# Designing a nanobody against yeast RAM2

The target is RAM2, the alpha subunit shared by protein farnesyltransferase and geranylgeranyltransferase type 1 in Saccharomyces cerevisiae: MEEYDYSDVKPLPIETDLQDELCRIMYTEDYKRLMGLARALISLNELSPRALQLTAEIIDVAPAFYTIWNYRFNIVRHMMSESEDTVLYLNKELDWLDEVTLNNPKNYQIWSYRQSLLKLHPSPSFKRELPILKLMIDDDSKNYHVWSYRKWCCLFFSDFQHELAYASDLIETDIYNNSAWTHRMFYWVNAKDVISKVELADELQFIMDKIQLVPQNISPWTYLRGFQELFHDRLQWDSKVVDFATTFIGDVLSLPIGSPEDLPEIESSYALEFLAYHWGADPCTRDNAVKAYSLLAIKYDPIRKNLWHHKINNLN

The starting binder is a 123-residue nanobody: QVQLVESGGGMVQPGGSLRLSCAASGFIFSIYAMSWVRRAPGKGPEWVSTISGSGGSTSYADSVKGRFTISRDNAKNTLYLQMNSLKPEDTALYYCARDLTTYYDSGSEFDYWGQGTQVTVSS

Modelled complex:
């Protein structure tokens, strides 16, 4: 809301020739003035309340310019060091950043700047981050930058206590939300040094229950494979999972001799893929893996047939 | 800058009513839960009521259930507390607070407080 006097500042012009042709059409006189003032204040290394306000005005119209974010960070770092209450100063900056985030939901520079503010903060709080994170994920549950920031927060704060429940709530709302499944794996990989056999068994049951509800959903099958790869030495479940996955493919491995149109329908092509992967890891079952990949190439996932042929070749 | 400014306090006889308001500025009001907290003379803070950011969920301390109603107007960035059937024990300084407590937490966590508005219930 403050209006500042810049009459002592000579704006520095834009220096590129392409700017003169295409960017004149795209730039208002107000934008040119703001950027000219910013270049001048940066060159003077002015770290002042008016410079801070100028960066906010530029971010409002051009939020993708890294140089302006870096300049603002330098101003904030300087002014907070002179503040009587550094916690209050940085919390005020985070509150401002929330409003910028609301107005620019796809801008990843915001999240990088936010990390820098938390690293600078003498008493950062993960709970303080949760309202804006919830707003942004509710708006777009697949926003990669917001999810990456939430994961960074978990690691930065060493705090995972709500993340399993949060991922579960999102999966209950939309079982196809791959970002929620990926975040659930992030929890198991990062939250605990030791995972009990009871916890692993409960997680396997959770995965199997969600597959049973929608067998042709790729997300829980990919999650199951990833869980197996990460924790297989601690899982005693090979026959249980193979028996479970087999229920979704019927008798397809007992081939009728003939063409693809003689093959039956199956409940999940992802079950067949999972079994092929499982059987490919053991020389004793490698022939079953070759057959499963062949069936995927011929009928059950022919769009990816080159992938399946590649998988077969690698088994030799 | 975050500001929370309470108003609407005053003196009232037992059984009377008051409506407290809290004007919020400097943050996205609608994404934060808000609480009323009171401090009686010689006592520590006592949680009174909480309302979710959307206004869809409310909770109350047992001592005020059925007498107090928390509400919010997100278009006006204002939190309210309607206090009916007031008792002398409701005499306190009433604070508006921005509430970071999640539904998984066992305790309260508030990061900003107002200056408070005095409510006095006496004959």
């Amino acid at each position: 809301m403050e209006e500042y006097d810049y009459s002592d500042v000579k704006p520095l012009p834009i220096e590129t020739d392409l700017q003169d042709e295409l960017c004149r059409i795209m730039y208002t006189e107000d934008y040119k003035r703001l950027m000219g003032l910013a270049r001048a204040l940066i060159s003077l290394n002015e770290l002042s309340p008016r410079a801070l306000q100028l960066t906010a005005e530029i971010i409002d119209v051009a939020p993708a310019f890294y140089t302006i974010w870096n300049y603002r960070f330098n101003i904030v770092r300087h002014m907070m060091s002179e503040s009587e209450d550094t916690v209050l100063y940085l919390n005020k900056e985070l509150d401002w950043l929330d409003e910028v985030t609301l107005n620019n939901p796809k801008n990843y520079q915001i999240w990088s700047y936010r990390q820098s503010l938390l690293k600078l903060h003498p008493s950062p709080s993960f709970k303080r981050e949760l309202p804006i994170l919830k707003l942004m994920i509710d708006d777009d549950s697949k926003n990669y930058h917001v999810w990456s920031y939430r994961k960074w927060c978990c690691l930065f704060f060493s705090d995972f206590q709500h993340e399993l429940a949060y991922a579960s709530d999102l999966i209950e709302t939309d079982i196809y939300n791959n970002s929620a499944w990926t975040h659930r794996m992030f929890y198991w990989v990062n939250a605990k040094d030791v995972i009990s056999k009871v916890e692993l068994a409960d997680e396997l049951q959770f995965i199997m229950d969600k597959i049973q509800l929608v067998p042709q959903n790729i997300s829980p099958w990919t999650y199951l494979r990833g869980f197996q790869e990460l924790f297989h030495d601690r899982l005693q479940w090979d026959s249980k999972v193979v028996d479970f996955a087999t229920t979704f493919i019927g008798d397809v491995l007992s081939l009728p001799i003939g063409s693809p149109e003689d093959l039956p329908e199956i409940e999940s092509s992802y079950a067949l893929e999972f079994l092929a992967y499982h059987w490919g890891a053991d020389p004793c079952t490698r022939d079953n893996a070759v057959k499963a990949y062949s069936l995927l190439a011929i009928k059950y996932d022919p769009i990816r047939k080159n992938l399946w042929h590649h998988k077969i070749n690698n088994l030799n | 800058q975050v500001q929370l400014v309470e108003s609407g306090g005053g003196m009232v006889q037992p059984g009377g009513s008051l409506r407290l308001s809290c004007a919020a500025s400097g943050f996205i009001f609608s994404i934060y839960a808000m609480s009323w907290v009171r401090r009686a003379p010689g006592k520590g803070p006592e949680w009174v009521s909480t309302i979710s950011g959307s206004g869809g969920s409310t909770s109350y301390a047992d001592s005020v259930k059925g007498r107090f109603t928390i509400s919010r107007d997100n278009a006006k960035n204002t939190l309210y507390l309607q206090m009916n059937s007031l008792k002398p024990e409701d005499t306190a300084l009433y604070y508006c607070a921005r509430d970071l407590t999640t539904y998984y937490d066992s305790g309260s966590e508030f990061d900003y407080w107002g200056q408070g508005t005095q409510v006095t219930v006496s004959s």

The site is helical. It includes an acidic stretch (D95, D98, E99) beside L102, basic residues (K127, R128, K134), a nonpolar patch (L130, P131, I132, L135), and a surface formed by H162, A165, Y166 and D169.

Residues are numbered sequentially along each chain, without an antibody scheme. Each candidate is made by editing the reference, the best binder so far. All structures and effects on binding are computed by a model rather than measured.

## CDR3 and CDR1 at the charged patches

Is D111I an upgrade? No, it is predicted to be a large downgrade. In the reference, D111 of CDR3 forms a salt bridge with target R128. Isoleucine cannot pair with that charge, which may be why the model finds no reliable placement for the candidate. D111 stays.

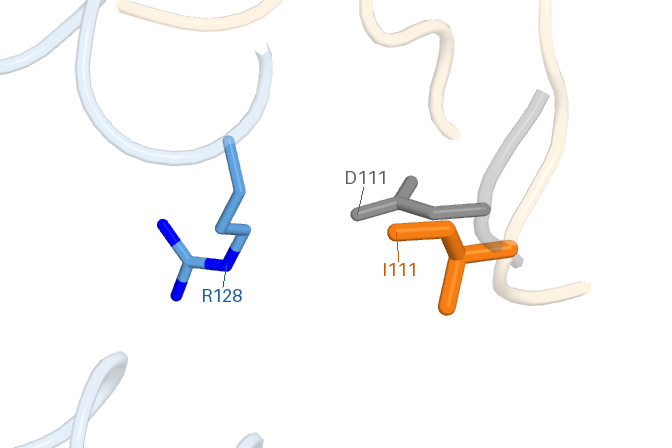
D111I beside target R128, with the old side chain gray, the new one orange and the target blue. These views use one predicted model apiece and draw its polar contacts as dashes; some don't hold up in repeat predictions, and the text doesn't count them.

True or false: T102P would boost the binder's predicted affinity for RAM2. False; predicted affinity stays about level. Binder T102 only grazes target L130, whereas proline rests against both L130 and K127. Proline also restricts the backbone, which might offset the added contact. The edit is not kept.

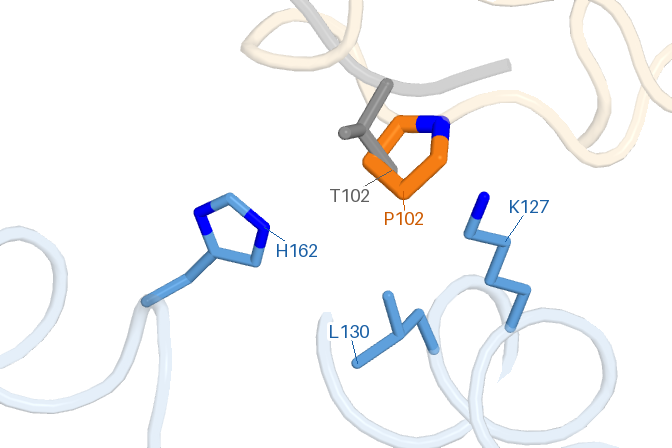
T102P with target K127, L130 and H162.

Hypothetically, would I28L with E109K make this nanobody worse at binding or better? Worse, the model predicts. In the reference, binder I28 lies against target D98, E99 and L102, and binder E109 forms a salt bridge with target K127. The candidate has no dependable pose. Repulsion between the new lysine and K127 is a plausible cause, though this pair alone cannot separate the edits. Neither is kept.

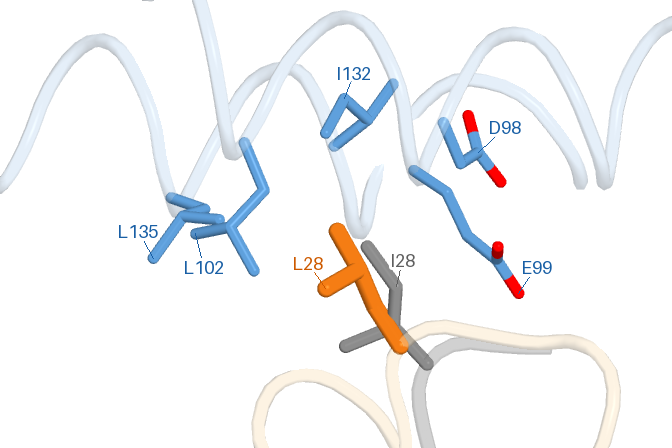
I28L with target D98, E99, L102, I132 and L135.

Is G107S with S108G deleterious to binding? No; it is predicted to be advantageous. Neither CDR3 position has a steady target contact beforehand. Now S107 hydrogen-bonds to target K127, including through backbone, while G108 stays out of contact. Binder Y104 also gains a backbone hydrogen bond to target H162 and packing against Y166 and D169.

Serine supplies a polar partner for lysine, and the neighboring glycine may help the loop settle, but their shares are unknown. This candidate becomes the reference.

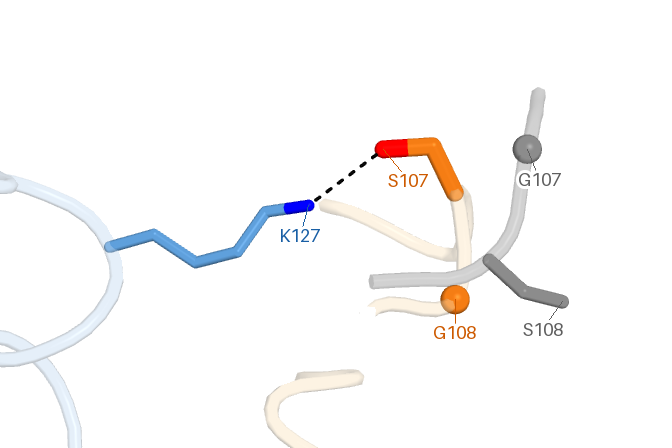
G107S and S108G with target K127.

## The loops around target K127, P131 and L102

Is the candidate with Y32W, S107G and G108S predicted to bind less well than the reference? No, comparable binding is expected. Binder Y32 hydrogen-bonds to target D98 and touches P131; tryptophan gives up that bond and lies against R128 and P131. The binder also loses the bonds from S107 to target K127, the packing of L100 on K127, and Y104's backbone bond to target H162 and contact with A165.

The CDR3 edits undo the previous gain, so this is simply the starting design plus Y32W. The tie therefore suggests that tryptophan helps. The reference is unchanged.

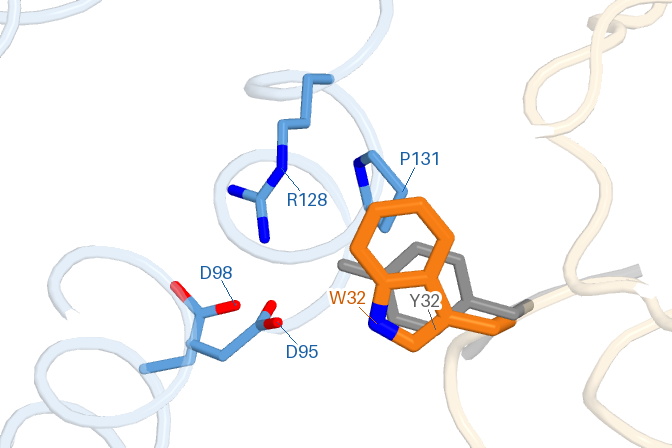
Y32W with target D95, D98, R128 and P131.

Is the L100Y candidate a poorer binder than the reference? Yes, it is modelled as far poorer. Binder L100 packs against target K127, and with tyrosine there the model cannot dock the nanobody convincingly. The larger, more rigid ring may not fit where leucine does. L100 stays.

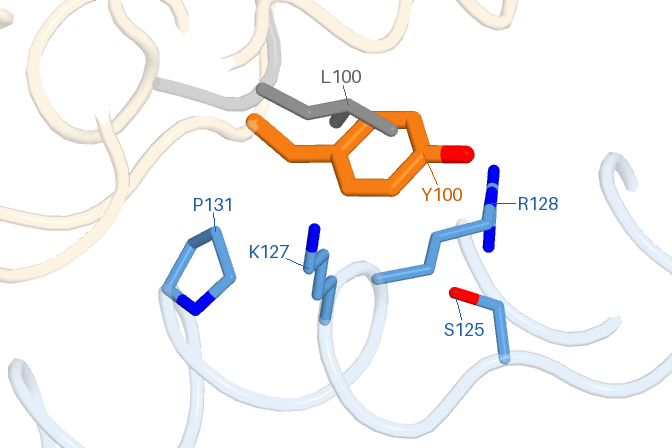
L100Y with target S125, K127, R128 and P131.

Is I28L alone an upgrade? No, the prediction is more of a sidegrade. Leucine keeps isoleucine's contacts with target D98 and L102 and adds E99. Elsewhere, binder E109 gains packing against target K127, binder V2 leaves target D95, and binder S107 loses its backbone bond to K127.

These similarly sized nonpolar side chains seem interchangeable here, which points to E109K as the likelier problem in the earlier pair, albeit on a different reference. The edit is not kept.

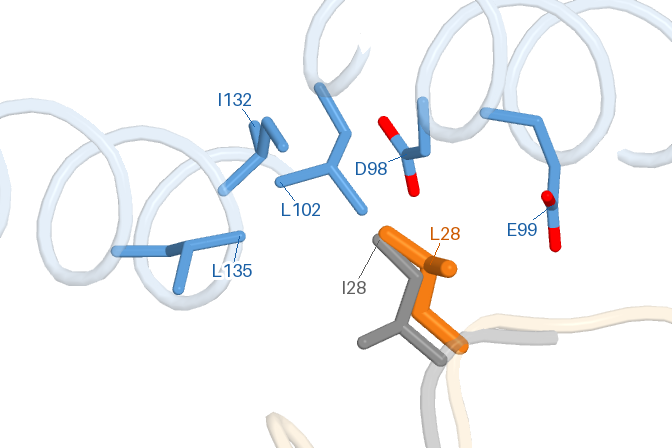
I28L with target D98, E99, L102, I132 and L135.

True or false: T102P would boost the modelled affinity of the present reference. False; predicted affinity drops sharply. Binder T102 again only brushes target L130, but this time the proline candidate has no trustworthy pose. The same edit is neutral in the starting design, which differs only at binder positions 107 and 108, so the revised CDR3 may need a backbone shape that proline disallows. T102 stays.

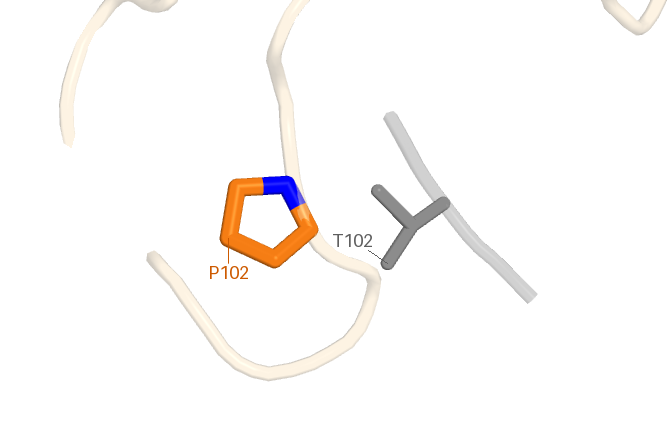
T102P, with the reference binder overlaid on the candidate's pose.

Hypothetically, would I28L, S30K and Y32W together make predicted binding worse or better? Better, by the model's estimate. L28 preserves the contacts with target D98 and L102. K30 just reaches target L102, where serine has no steady contact. W32 again trades the hydrogen bond to target D98 for packing on R128, while keeping P131. Binder F27 gains contact with target D95 as V2 loses it, binder Q1 leaves target K92, and binder S107 loses its backbone bond to target K127.

A broad indole ring suits arginine and proline surfaces, and the earlier candidates make W32 a plausible contributor, but this comparison does not isolate it. All three edits enter the reference.

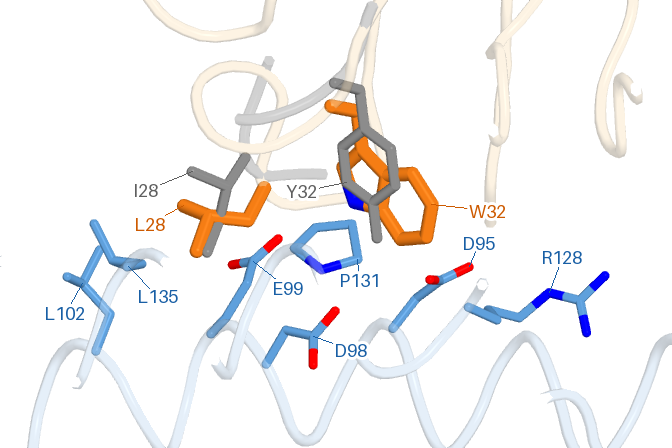
I28L and Y32W with target D95, D98, E99, L102, R128, P131 and L135.

Is S107G with G108T deleterious to binding? Yes, it is predicted to be deleterious. Glycine removes S107's hydrogen bond to target K127, and position 108 still makes no steady contact. Binder Y104 loses its hydrogen bonds to target H162 and D169 and its packing on Y166. New contacts from binder Q1, I31 and L100, to target K92, D98 and R128 respectively, apparently do not compensate.

Again Y104's contacts change along with positions 107 and 108, suggesting that this pair helps position the loop. S107 and G108 stay.

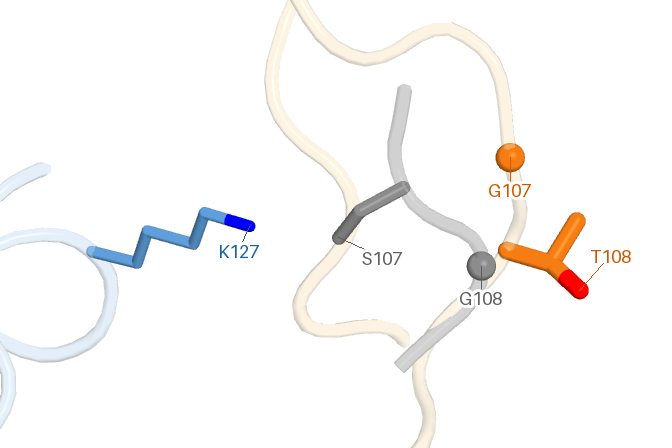
S107G and G108T with target K127.

## The nonpolar patch and its polar neighbors

Is the candidate with I31H and R98Y expected to bind less well than the reference? Yes, much weaker binding is predicted. In the reference, binder I31 sits on target P131, I132 and L135. Binder R98 forms a salt bridge with target D95, despite lying near the like charge of target R128.

The edits put a polar ring at a nonpolar contact and remove a charge pair. Either could matter, and no reliable pose emerges to distinguish them. Neither is kept.

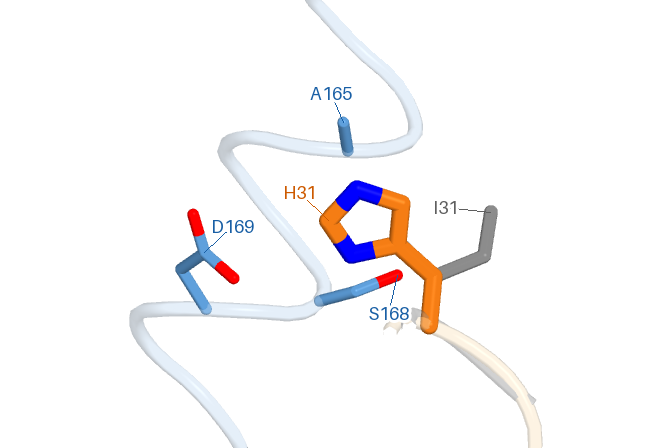
I31H, with the reference binder overlaid on the candidate's pose and target A165, S168 and D169 drawn.

Is the candidate with S52R and S54E a poorer binder than the reference? No, it is computed to be slightly better. Neither CDR2 serine touches the target steadily. E54 now packs against target K134, while R52 makes no lasting contact. Glutamate near lysine is chemically sensible, although no salt bridge is seen and an indirect role for R52 remains possible. Both edits enter the reference.

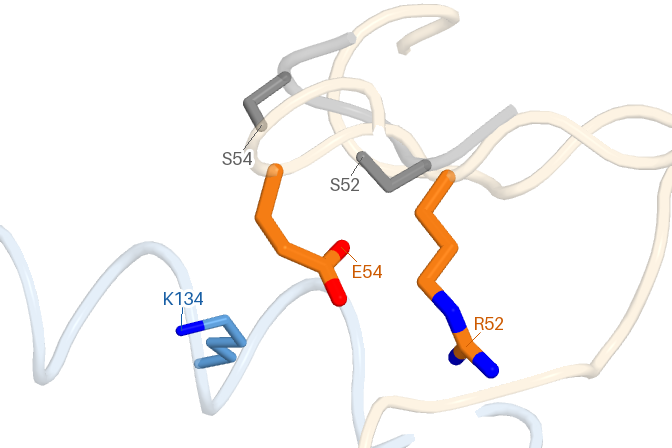
S54E and S52R with target K134.

Is I31W with Y104R an upgrade? No, the model predicts a large downgrade. In the reference, binder I31 covers the nonpolar patch, while binder Y104 spreads over target H162, A165, Y166 and D169 and hydrogen-bonds to D169. The candidate cannot be placed with confidence. Tryptophan may be too bulky, and arginine, though able in principle to pair with D169, lacks tyrosine's ring. Their effects cannot be separated, and both are dropped.

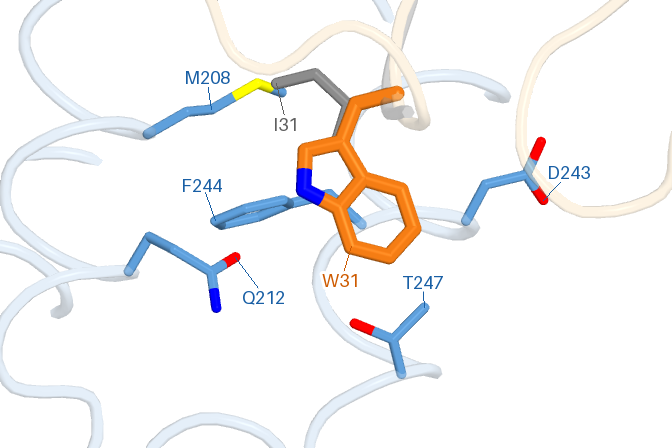
I31W, with the reference binder overlaid on the candidate's pose and target M208, Q212, D243, F244 and T247 drawn.

True or false: I31V with R98D would boost predicted affinity. False; computed affinity falls steeply. Valine offers less surface than I31 to target P131, I132 and L135, and aspartate replaces R98's salt bridge to target D95 with a like charge. The charge reversal looks the harsher change, but the pose is uncertain and neither edit is tested alone. The reference stands.

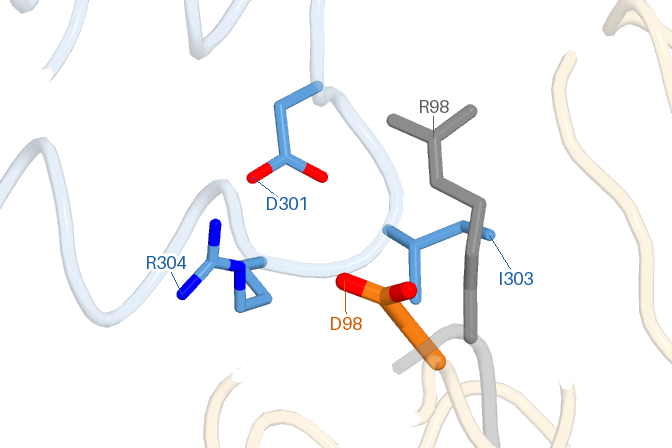
R98D, with the reference binder overlaid on the candidate's pose and target D301, I303 and R304 drawn.

## The whole interface

The best design carries I28L, S30K, Y32W, S52R, S54E, G107S and S108G: QVQLVESGGGMVQPGGSLRLSCAASGFLFKIWAMSWVRRAPGKGPEWVSTIRGEGGSTSYADSVKGRFTISRDNAKNTLYLQMNSLKPEDTALYYCARDLTTYYDSSGEFDYWGQGTQVTVSS

It is predicted to bind far better than the starting design, with moderate confidence in the modelled interface.

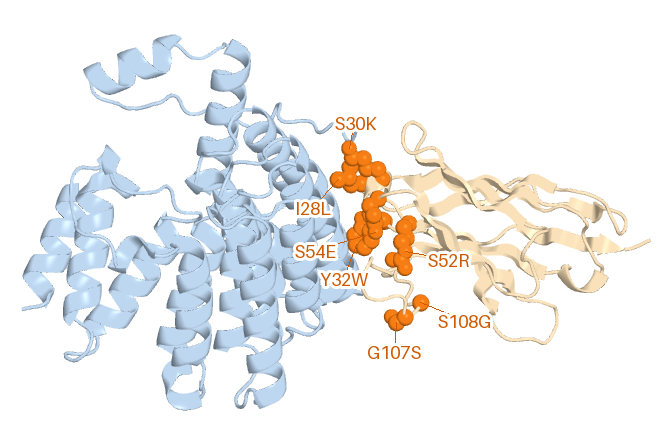
The final complex, with RAM2 pale blue, the nanobody pale orange and the side chains that differ from the start as orange spheres.

In CDR1, the predictions favor nonpolar surfaces: F27 against target D95, leucine or isoleucine at 28 against target D98 and L102, I31 on target P131, I132 and L135, and W32 over target R128 and P131.

In CDR3, they favor the aromatic Y104 on the target helix from H162 to D169, apparently supported by S107 and G108. Target K127 takes acidic or polar partners in binder D105, S107 and E109, while target D95 takes binder R98 and the hydrogen-bonding Y112. In CDR2, R52 with E54 adds a slight predicted gain near target K134.

The predictions also favor keeping binder D111 and L100 over isoleucine and tyrosine respectively, although neither is among the final model's steady contacts. They disfavor proline at binder position 102 once S107 and G108 are present. On the less direct evidence of paired edits, they also disfavor replacing binder I31 or Y104, removing or reversing the charge of R98, and reversing that of E109.